Nanobody substitutions against inositol monophosphatase

A phenylalanine on a helix of inositol monophosphatase from Pseudomonadota marks the site addressed here, just ahead of a loop of glycine, arginine and serine. The binder is a 123-residue nanobody, numbered sequentially along its chain rather than by an antibody scheme. All structures and outcomes come from computation, and none is measured in the laboratory.

Target sequence: MLREAAREAGRIAMHYFGRSPEVWLKDGVSPVSEADLAVDRFLKETLLAARPDYDWISEETVDERAAAERSRAFVVDPIDGTRAYIGGQDQWCVSIAIIENGSPVAGVLECPVREELLEAGKGLGARQNGCRIHTKVPLAGEEITIAFARNQINALPEQWRGPVRVHPYVPSLAYRIAMVARGDIAGTFIRPNSHDWDLAAADLILSESGGAILTSKALPLVYGGPTRSHGALVAASGNLLREMLSVVADQPLS

Starting design, which is the first lead: EVQLLESGGGLVQPGGSLRLSCAASGFPFSSYLMSWVRQAPGKGPEWVSGITGRSRYTYYADSVKGRFTISRDNSKNTLYLQMNSLRAEDTAVYYCARRVGGKGSRRVVFDYRGQGTLVTVSS

Predicted starting complex, target first:
């Protein structure tokens, strides 16, 4: 269900991708492209038709149905990495997750320009285009590559200046986490104010590939709560995860 | 250094055809969404067409859809625009452009460097 919905959403996004679309400011807070609205509308209609008893959590639309206590929700970002999308770049994706009681149980990232579909089910592992993927655990003394937020550069310990290569900016947070999941980079710091829809699918893909996303208190994320945004986070695997956590602990990164 | 060199323009009668070329160098051509932008006398730039790096998707302004065909040959680092059924309003200087980034604006950003190639449609 999710895979086919994600692929059709990707086709819709690609219809607009290379056009000079008008970019509308929604409620004066952020740009919203015509493609974002079209993809979100398609996914909301398709997914809720299949599972009308799930809650709906999306960057672009709210659930207008009467409040109900539901154990499962769809968590959707129609186009994660909108700046890359508008700029004609390739590192953006459609993100779809199912959460159950605050934890992700299924997730898909569809990256049409790169022709990459990443998916995971709880306990079923993570795959890219049908092939199993895993994090790359660094060996002792091996040069590692970490993506970082510029606001955290001065917080890195001296030990990371020698063996650590800094990865260039990746506009899509979901895609950046997927790069950790398949071993392209060893880890990433994540600035505060990312939202459920930026994270939920990629979180499961990373955990099913051997890594984790953790809060500054070394706890997993809980999704679908009263607020949809999160503080500073770390995504990595192995001993690197613990070392990166020590960098972000108790830091006011607002 | 990024270079984009347009060619193939000229004088043509209404209903005629031209094929524009753009030779690209100095960047990884196959990684960029490439576009044609035109500028008529006294007017601002107008987006005409776009094509993805692997040619899987093509895009056209409504004013040219059905008449123009964009293509590329990545082995030759060359972008093309086949223009058929030309009209007087197609008269412009045509530029080859890389689509780069937009940041929270209503405008797409085009990086064009060449002198363009003049297309004049006149009877």
């Amino acid at each position: 269900m999710l895979r086919e919905a994600a692929r059709e959403a990707g086709r819709i996004a690609m219809h607009y991708f290379g056009r000079s679309p008008e970019v509308w400011l929604k409620d004066g807070v952020s740009p919203v492209s015509e493609a974002d609205l079209a993809v979100d509308r398609f996914l909301k209609e398709t997914l809720l038709a299949a599972r009308p008893d799930y809650d709906w959590i999306s960057e672009e639309t709210v659930d207008e149905r009467a409040a109900a206590e539901r154990s499962r929700a769809f968590v959707v970002d129609p186009i994660d990495g909108t700046r890359a999308y508008i700029g004609g770049q390739d590192q953006w994706c459609v993100s779809i997750a199912i959460i159950e009681n605050g934890s992700p149980v299924a997730g898909v990232l569809e990256c049409p320009v790169r022709e990459e579909l990443l998916e995971a089910g709880k306990g079923l592992g993570a795959r890219q285009n049908g092939c199993r993927i895993h994090t790359k655990v660094p060996l002792a003394g091996e040069e590692i590559t970490i993506a970082f937020a510029r606001n955290q550069i001065n917080a890195l310990p001296e030990q990371w200046r020698g063996p650590v290569r800094v990865h260039p900016y990746v506009p899509s947070l979901a895609y950046r986490i997927a790069m950790v999941a398949r071993g392209d980079i060893a880890g990433t710091f994540i600035r505060p104010n990312s939202h459920d829809w930026d994270l939920a699918a990629a979180d499961l893909i990373l955990s099913e590939s051997g890594g984790a996303i953790l809060t500054s208190k070394a706890l997993p994320l809980v999704y679908g709560g009263p607020t949809r945004s999160h503080g500073a986070l770390v995504a990595a695997s192995g001993n690197l995860l613990r070392e990166m956590l020590s960098v972000v602990a108790d830091q006011p990164l607002s | 250094e990024v270079q984009l060199l347009e060619s193939g323009g000229g004088l043509v009668q209404p209903g005629g055809s031209l094929r524009l070329s753009c030779a690209a160098s100095g960047f990884p051509f196959s990684s960029y969404l490439m576009s044609w932008v035109r500028q008529a006398p006294g007017k601002g730039p107008e987006w005409v067409s776009g094509i993805t790096g692997r040619s899987r998707y093509t895009y056209y302004a409504d004013s040219v859809k059905g008449r123009f065909t964009i293509s590329r040959d990545n082995s030759k680092n060359t972008l093309y625009l086949q223009m058929n059924s030309l009209r007087a309003e197609d008269t412009a200087v045509y530029y080859c452009a890389r689509r780069v980034g937009g940041k929270g604006s209503r405008r797409v950003v085009f990086d064009y460097r060449g002198q363009g190639t003049l297309v004049t449609v006149s009877s």

Trial 1. Q: Does the L33R variant retain, exceed or fall short of the predicted binding of the starting design? A: It falls short. Binder L33, in CDR1, rests against target F17 and G88, whereas the arginine variant cannot be placed reliably on the target. Leucine offers a compact, nonpolar surface to the phenyl ring, and a longer, charged side chain probably fits that space poorly. L33 stays.

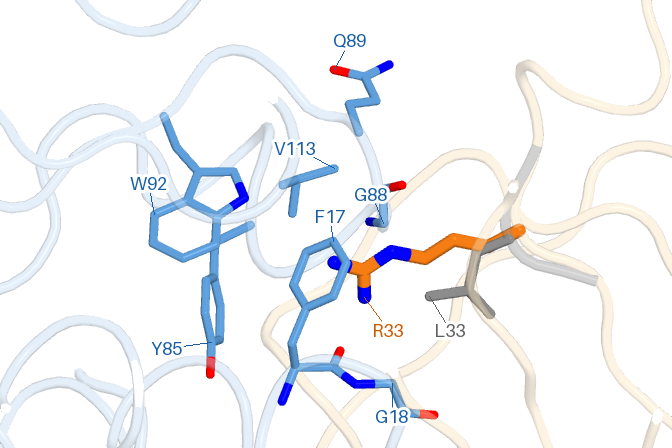
L33R is laid onto the earlier pose near target F17 and G88, with the old side chain gray, the new one orange and target residues blue. Here and below, any dashes link polar atoms that lie close in one sampled model; the text counts only contacts that most of the models share.

Trial 2. Q: Is the Y59H variant predicted to bind worse than the current lead? A: Yes, it is worse. In CDR2, binder Y59 hydrogen-bonds to the backbone of target M14 and lies along F17, G18 and R19. With histidine, no dependable arrangement of the complex emerges. Histidine is aromatic and can form hydrogen bonds, but it may be too short to cover this stretch and reach the backbone as well.

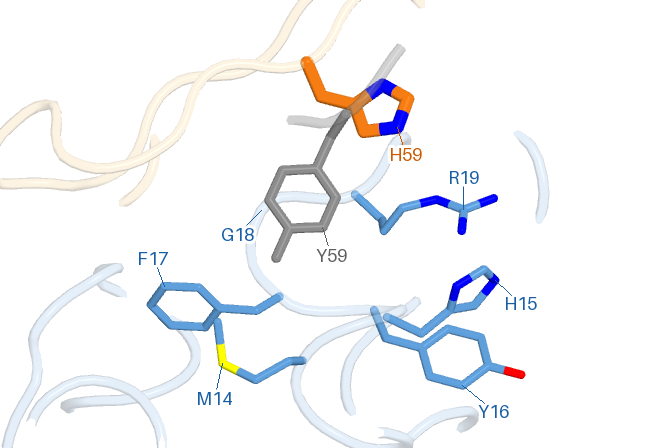
Y59H is shown with target M14, F17, G18 and R19.

Trial 3. Q: Suppose Y59L is introduced into the binder. What happens to its binding? A: It is predicted to weaken. The leucine variant has no settled position on the target. Leucine is hydrophobic, but it has neither a hydroxyl to offer the backbone of target M14 nor a flat ring to lay against F17 through R19. This suggests that nonpolar bulk alone is insufficient here.

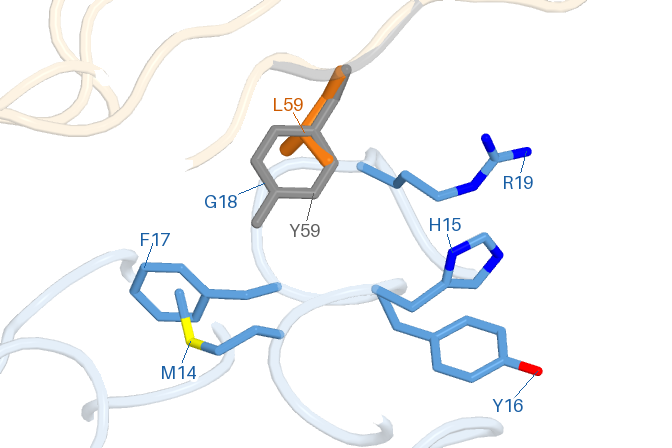
Y59L is overlaid on the earlier pose beside target residues M14 through R19.

Trial 4. Q: Could you say whether the binder attaches better after Y59V? A: No, it is expected to attach less well. Its placement is again too uncertain for new contacts to be described. Valine is short and branches close to the main chain, so it probably cannot span the distance that tyrosine covers to target M14 and F17. The current lead keeps Y59.

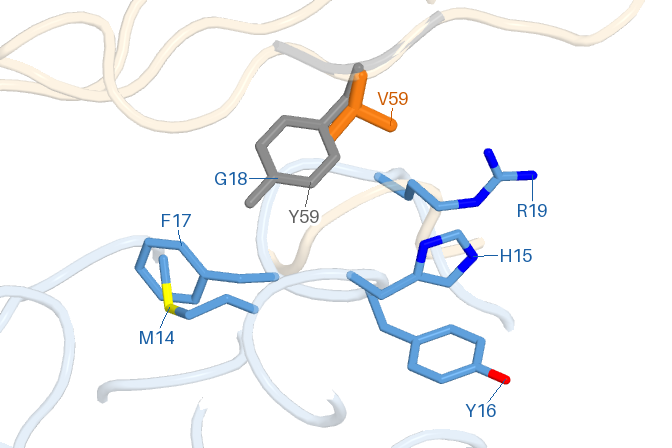
Y59V is superimposed on the earlier pose with target M14, F17, G18 and R19.

Trial 5. Q: Does R106E keep, raise or lower the predicted binding of the current lead? A: It keeps it at about the same level. Binder R106, in CDR3, has no consistent partner on the target, and glutamate only grazes target S30, P31 and I86. The position seems too peripheral in this design for even a charge reversal to matter much. The substitution is not carried forward.

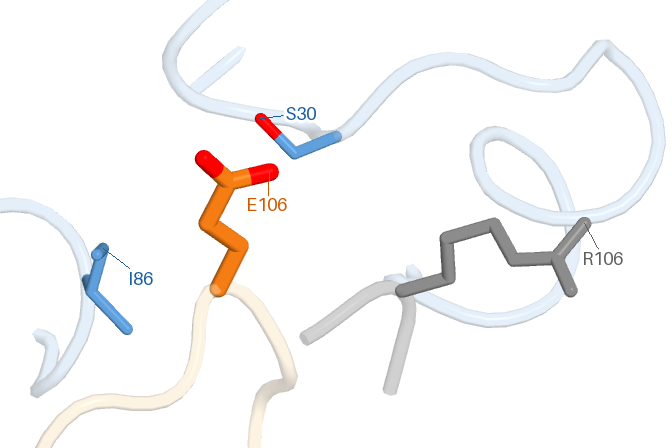
R106E appears near target S30 and I86, with the old binder laid onto the new pose.

Trial 6. Q: Is the Y57I variant a poorer binder than the current lead? A: Yes, its modelled binding is weaker. Binder Y57, in CDR2, leans on target M14, while the isoleucine variant yields no trustworthy docking position. Methionine often sits favorably against an aromatic face, which a shorter, branched isoleucine cannot supply, and that may account for the loss. Y57 stays.

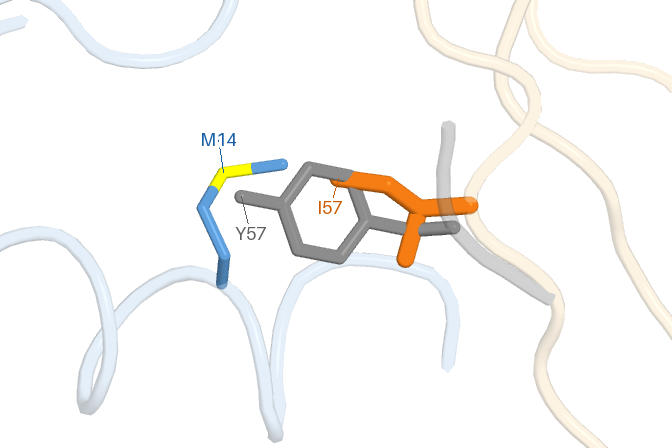
Y57I is laid onto the earlier pose next to target M14.

Trial 7. Q: If the binder receives K103E, what becomes of its binding? A: It is predicted to improve. Binder K103, in CDR3, makes no lasting contact, and the glutamate just brushes target R83. Replacing a positive charge with a negative one near an arginine plausibly makes the approach more favorable, although so light a contact explains the gain only in part. The K103E variant becomes the current lead.

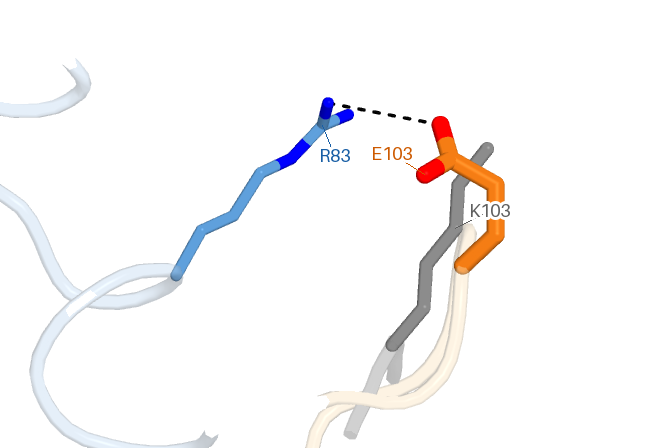
K103E is shown beside target R83.

Trial 8. Q: After T52M, does the binder hold the target better than before? A: No, it is computed to hold less well. Binder T52, in CDR2, sits against target F17. Methionine keeps that contact and extends to target V113, while binder framework residue P45 gains a contact with target V23. These additions do not explain the decline. One possibility is that the longer side chain crowds the fit around F17. T52 is retained.

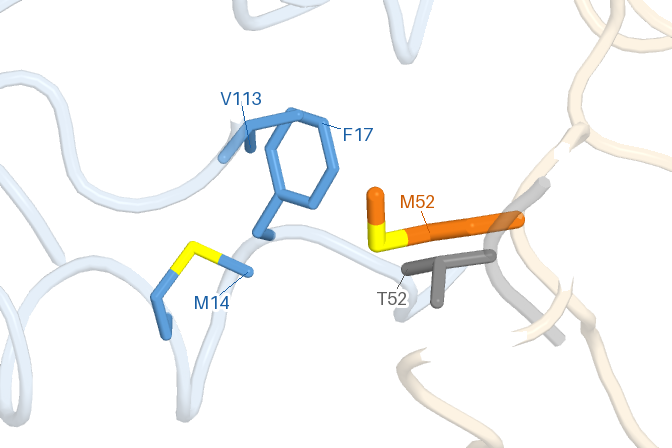
T52M is shown among target M14, F17 and V113.

Trial 9. Q: Does the G101F variant match, exceed or fall short of the current lead in predicted binding? A: It exceeds it by a wide margin. Binder G101, in CDR3, only skims target I86 and G87. Phenylalanine presses against target R83 and I86, and binder V108 picks up a contact with target P21. The ring probably covers helix surface that glycine leaves open, since both isoleucine and the long arginine side chain make good partners for an aromatic group. The current lead now carries G101F/K103E.

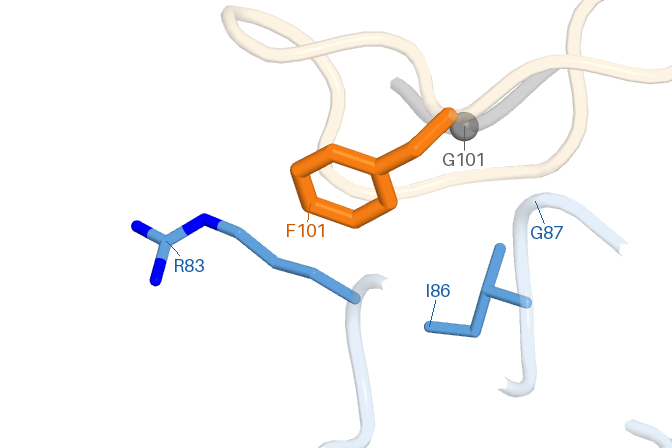
G101F is shown with target R83, I86 and G87.

Trial 10. Q: Is the R56K variant worse at binding than the current lead? A: No, it is predicted to be about equivalent. Binder R56, in CDR2, lies against target E115 and forms a salt bridge with it. Lysine gives up the packing but preserves the salt bridge, which suggests that positive charge matters more here than the shape carrying it. The current lead keeps R56.

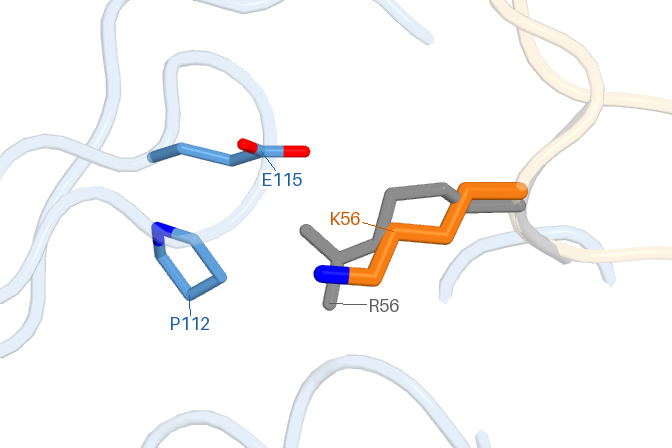
R56K is shown near target P112 and E115.

Trial 11. Q: Suppose R99I is made. How does binding respond? A: It is expected to weaken sharply. Binder R99, in CDR3, hydrogen-bonds to the backbone of target F17, G18, R19 and I86 and nestles against G18 and G87, linking separate stretches of the target chain. The isoleucine variant finds no convincing placement. Its side chain cannot donate hydrogen bonds, so that link is presumably lost.

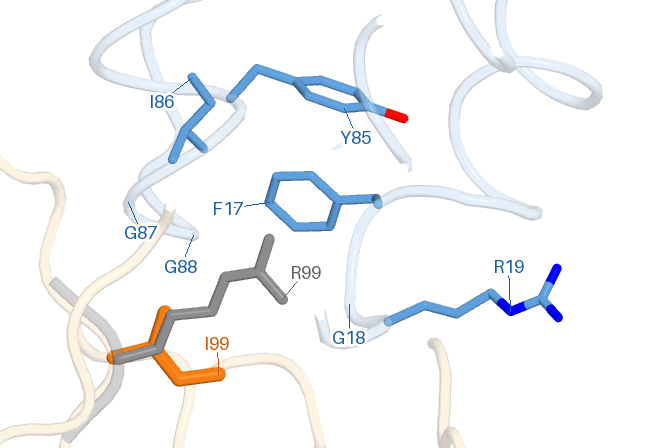
R99I is overlaid on the earlier pose with target F17, G18, R19, I86 and G87.

Trial 12. Q: Can you tell whether F101D makes the binder attach better? A: No, it attaches far less well in the prediction. The contact of binder F101 with target R83 and I86 gives way to a complex of uncertain geometry. Aspartate might seem a natural partner for R83, but it is short and costly to bury beside I86. The position appears to favor a broad nonpolar surface, and F101 stays.

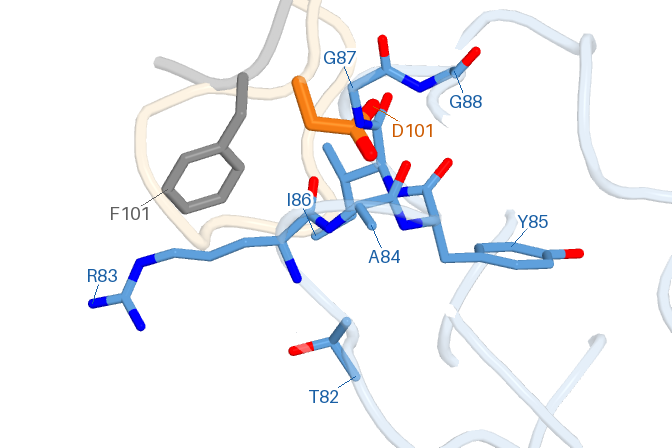
F101D is laid onto the earlier pose beside target residues T82 through G88.

Trial 13. Q: Does the Y59M variant retain, surpass or fall below the modelled binding of the current lead? A: It falls far below. The binder adopts a different pose, in which M59 touches only target M14. The backbone hydrogen bond is gone, as is this position's packing against target F17, G18 and R19. Flexible methionine apparently cannot replace a rigid ring tipped with a hydroxyl, in keeping with the histidine, leucine and valine variants.

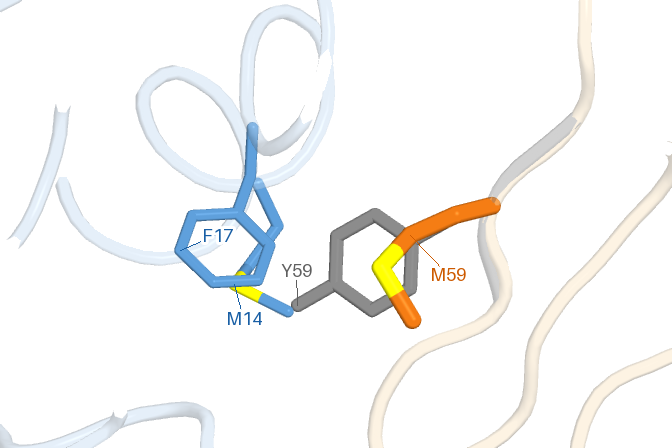
Y59M appears with target M14 and F17, with the old binder laid onto the new pose.

Trial 14. Q: Does the R99L variant bind worse than the current lead? A: Yes, it is predicted to be much worse. Where binder R99 bonds to the target backbone at F17 through R19 and at I86, leucine leaves the binding position unresolved. It branches differently from isoleucine yet fares similarly, pointing to the loss of arginine's reach and polar tip as the likely cause.

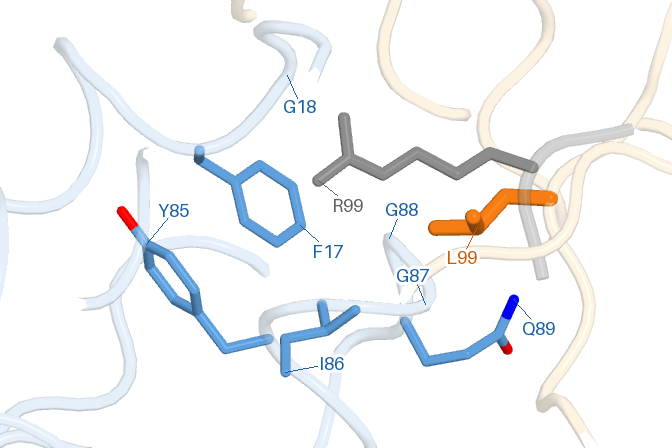
R99L is superimposed on the earlier pose near target F17, G18, I86 and G87.

Trial 15. Q: What happens to binding if R99S is introduced? A: It drops steeply in the prediction. No reliable complex forms to replace the one in which binder R99 lies between target G18 and G87. Serine can hydrogen-bond, but it is probably far too short to reach the backbone groups that arginine engages. Polarity alone does not seem to suffice, and R99 stays.

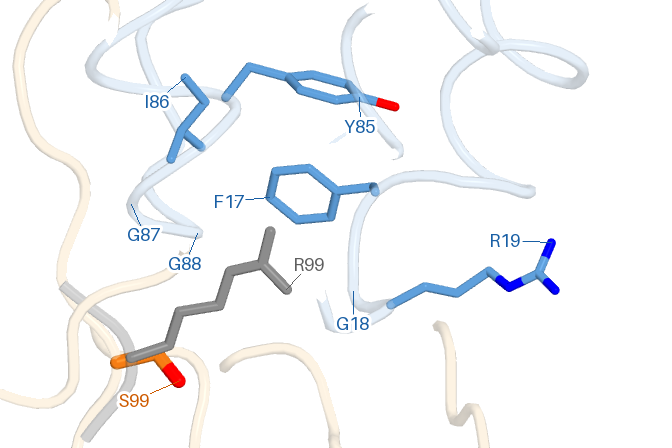
R99S is laid onto the earlier pose with target F17, G18, R19, I86 and G87.

The best design overall is G101F/K103E. Its predicted binding is far better than that of the starting design, and its interface is modelled with moderate confidence.

Final sequence: EVQLLESGGGLVQPGGSLRLSCAASGFPFSSYLMSWVRQAPGKGPEWVSGITGRSRYTYYADSVKGRFTISRDNSKNTLYLQMNSLRAEDTAVYYCARRVFGEGSRRVVFDYRGQGTLVTVSS

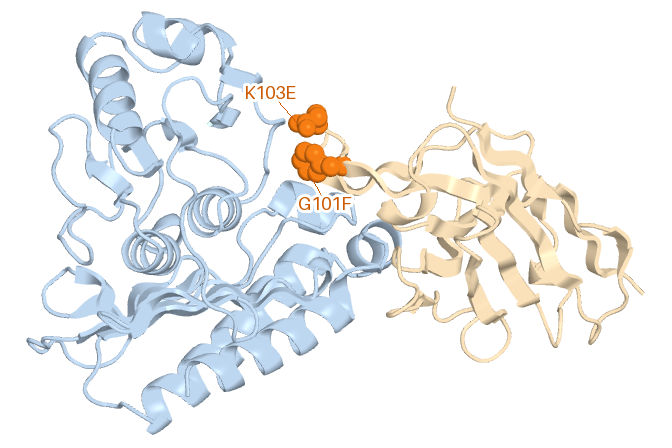
The whole final complex is shown with the target pale blue, the binder pale orange and the G101F/K103E side chains as orange spheres.

Against this target, the predictions favor a binder that surrounds target F17 and bonds to the nearby backbone. That means arginine at binder position 99, bridging to target I86, and tyrosine at 59, reaching the backbone of target M14. Binder L33 and the small T52 suit the space beside F17, and the aromatic Y57 suits M14, although each is compared with only one alternative.

At target R83 and I86, the predictions favor phenylalanine at binder position 101 and glutamate at 103, which forms a salt bridge with R83 in the final model. Target E115 pairs with binder R54 and R56, and lysine serves about equally at 56. Binder R106 ends up near the like charge of target R83, but its reversal, tried only in the starting design, makes little difference there.

The changes to avoid, as modelled, are aliphatic or short side chains at binder position 99, histidine or nonaromatic residues at 59, aspartate or glycine at 101, lysine at 103, arginine at 33, isoleucine at 57 and methionine at 52.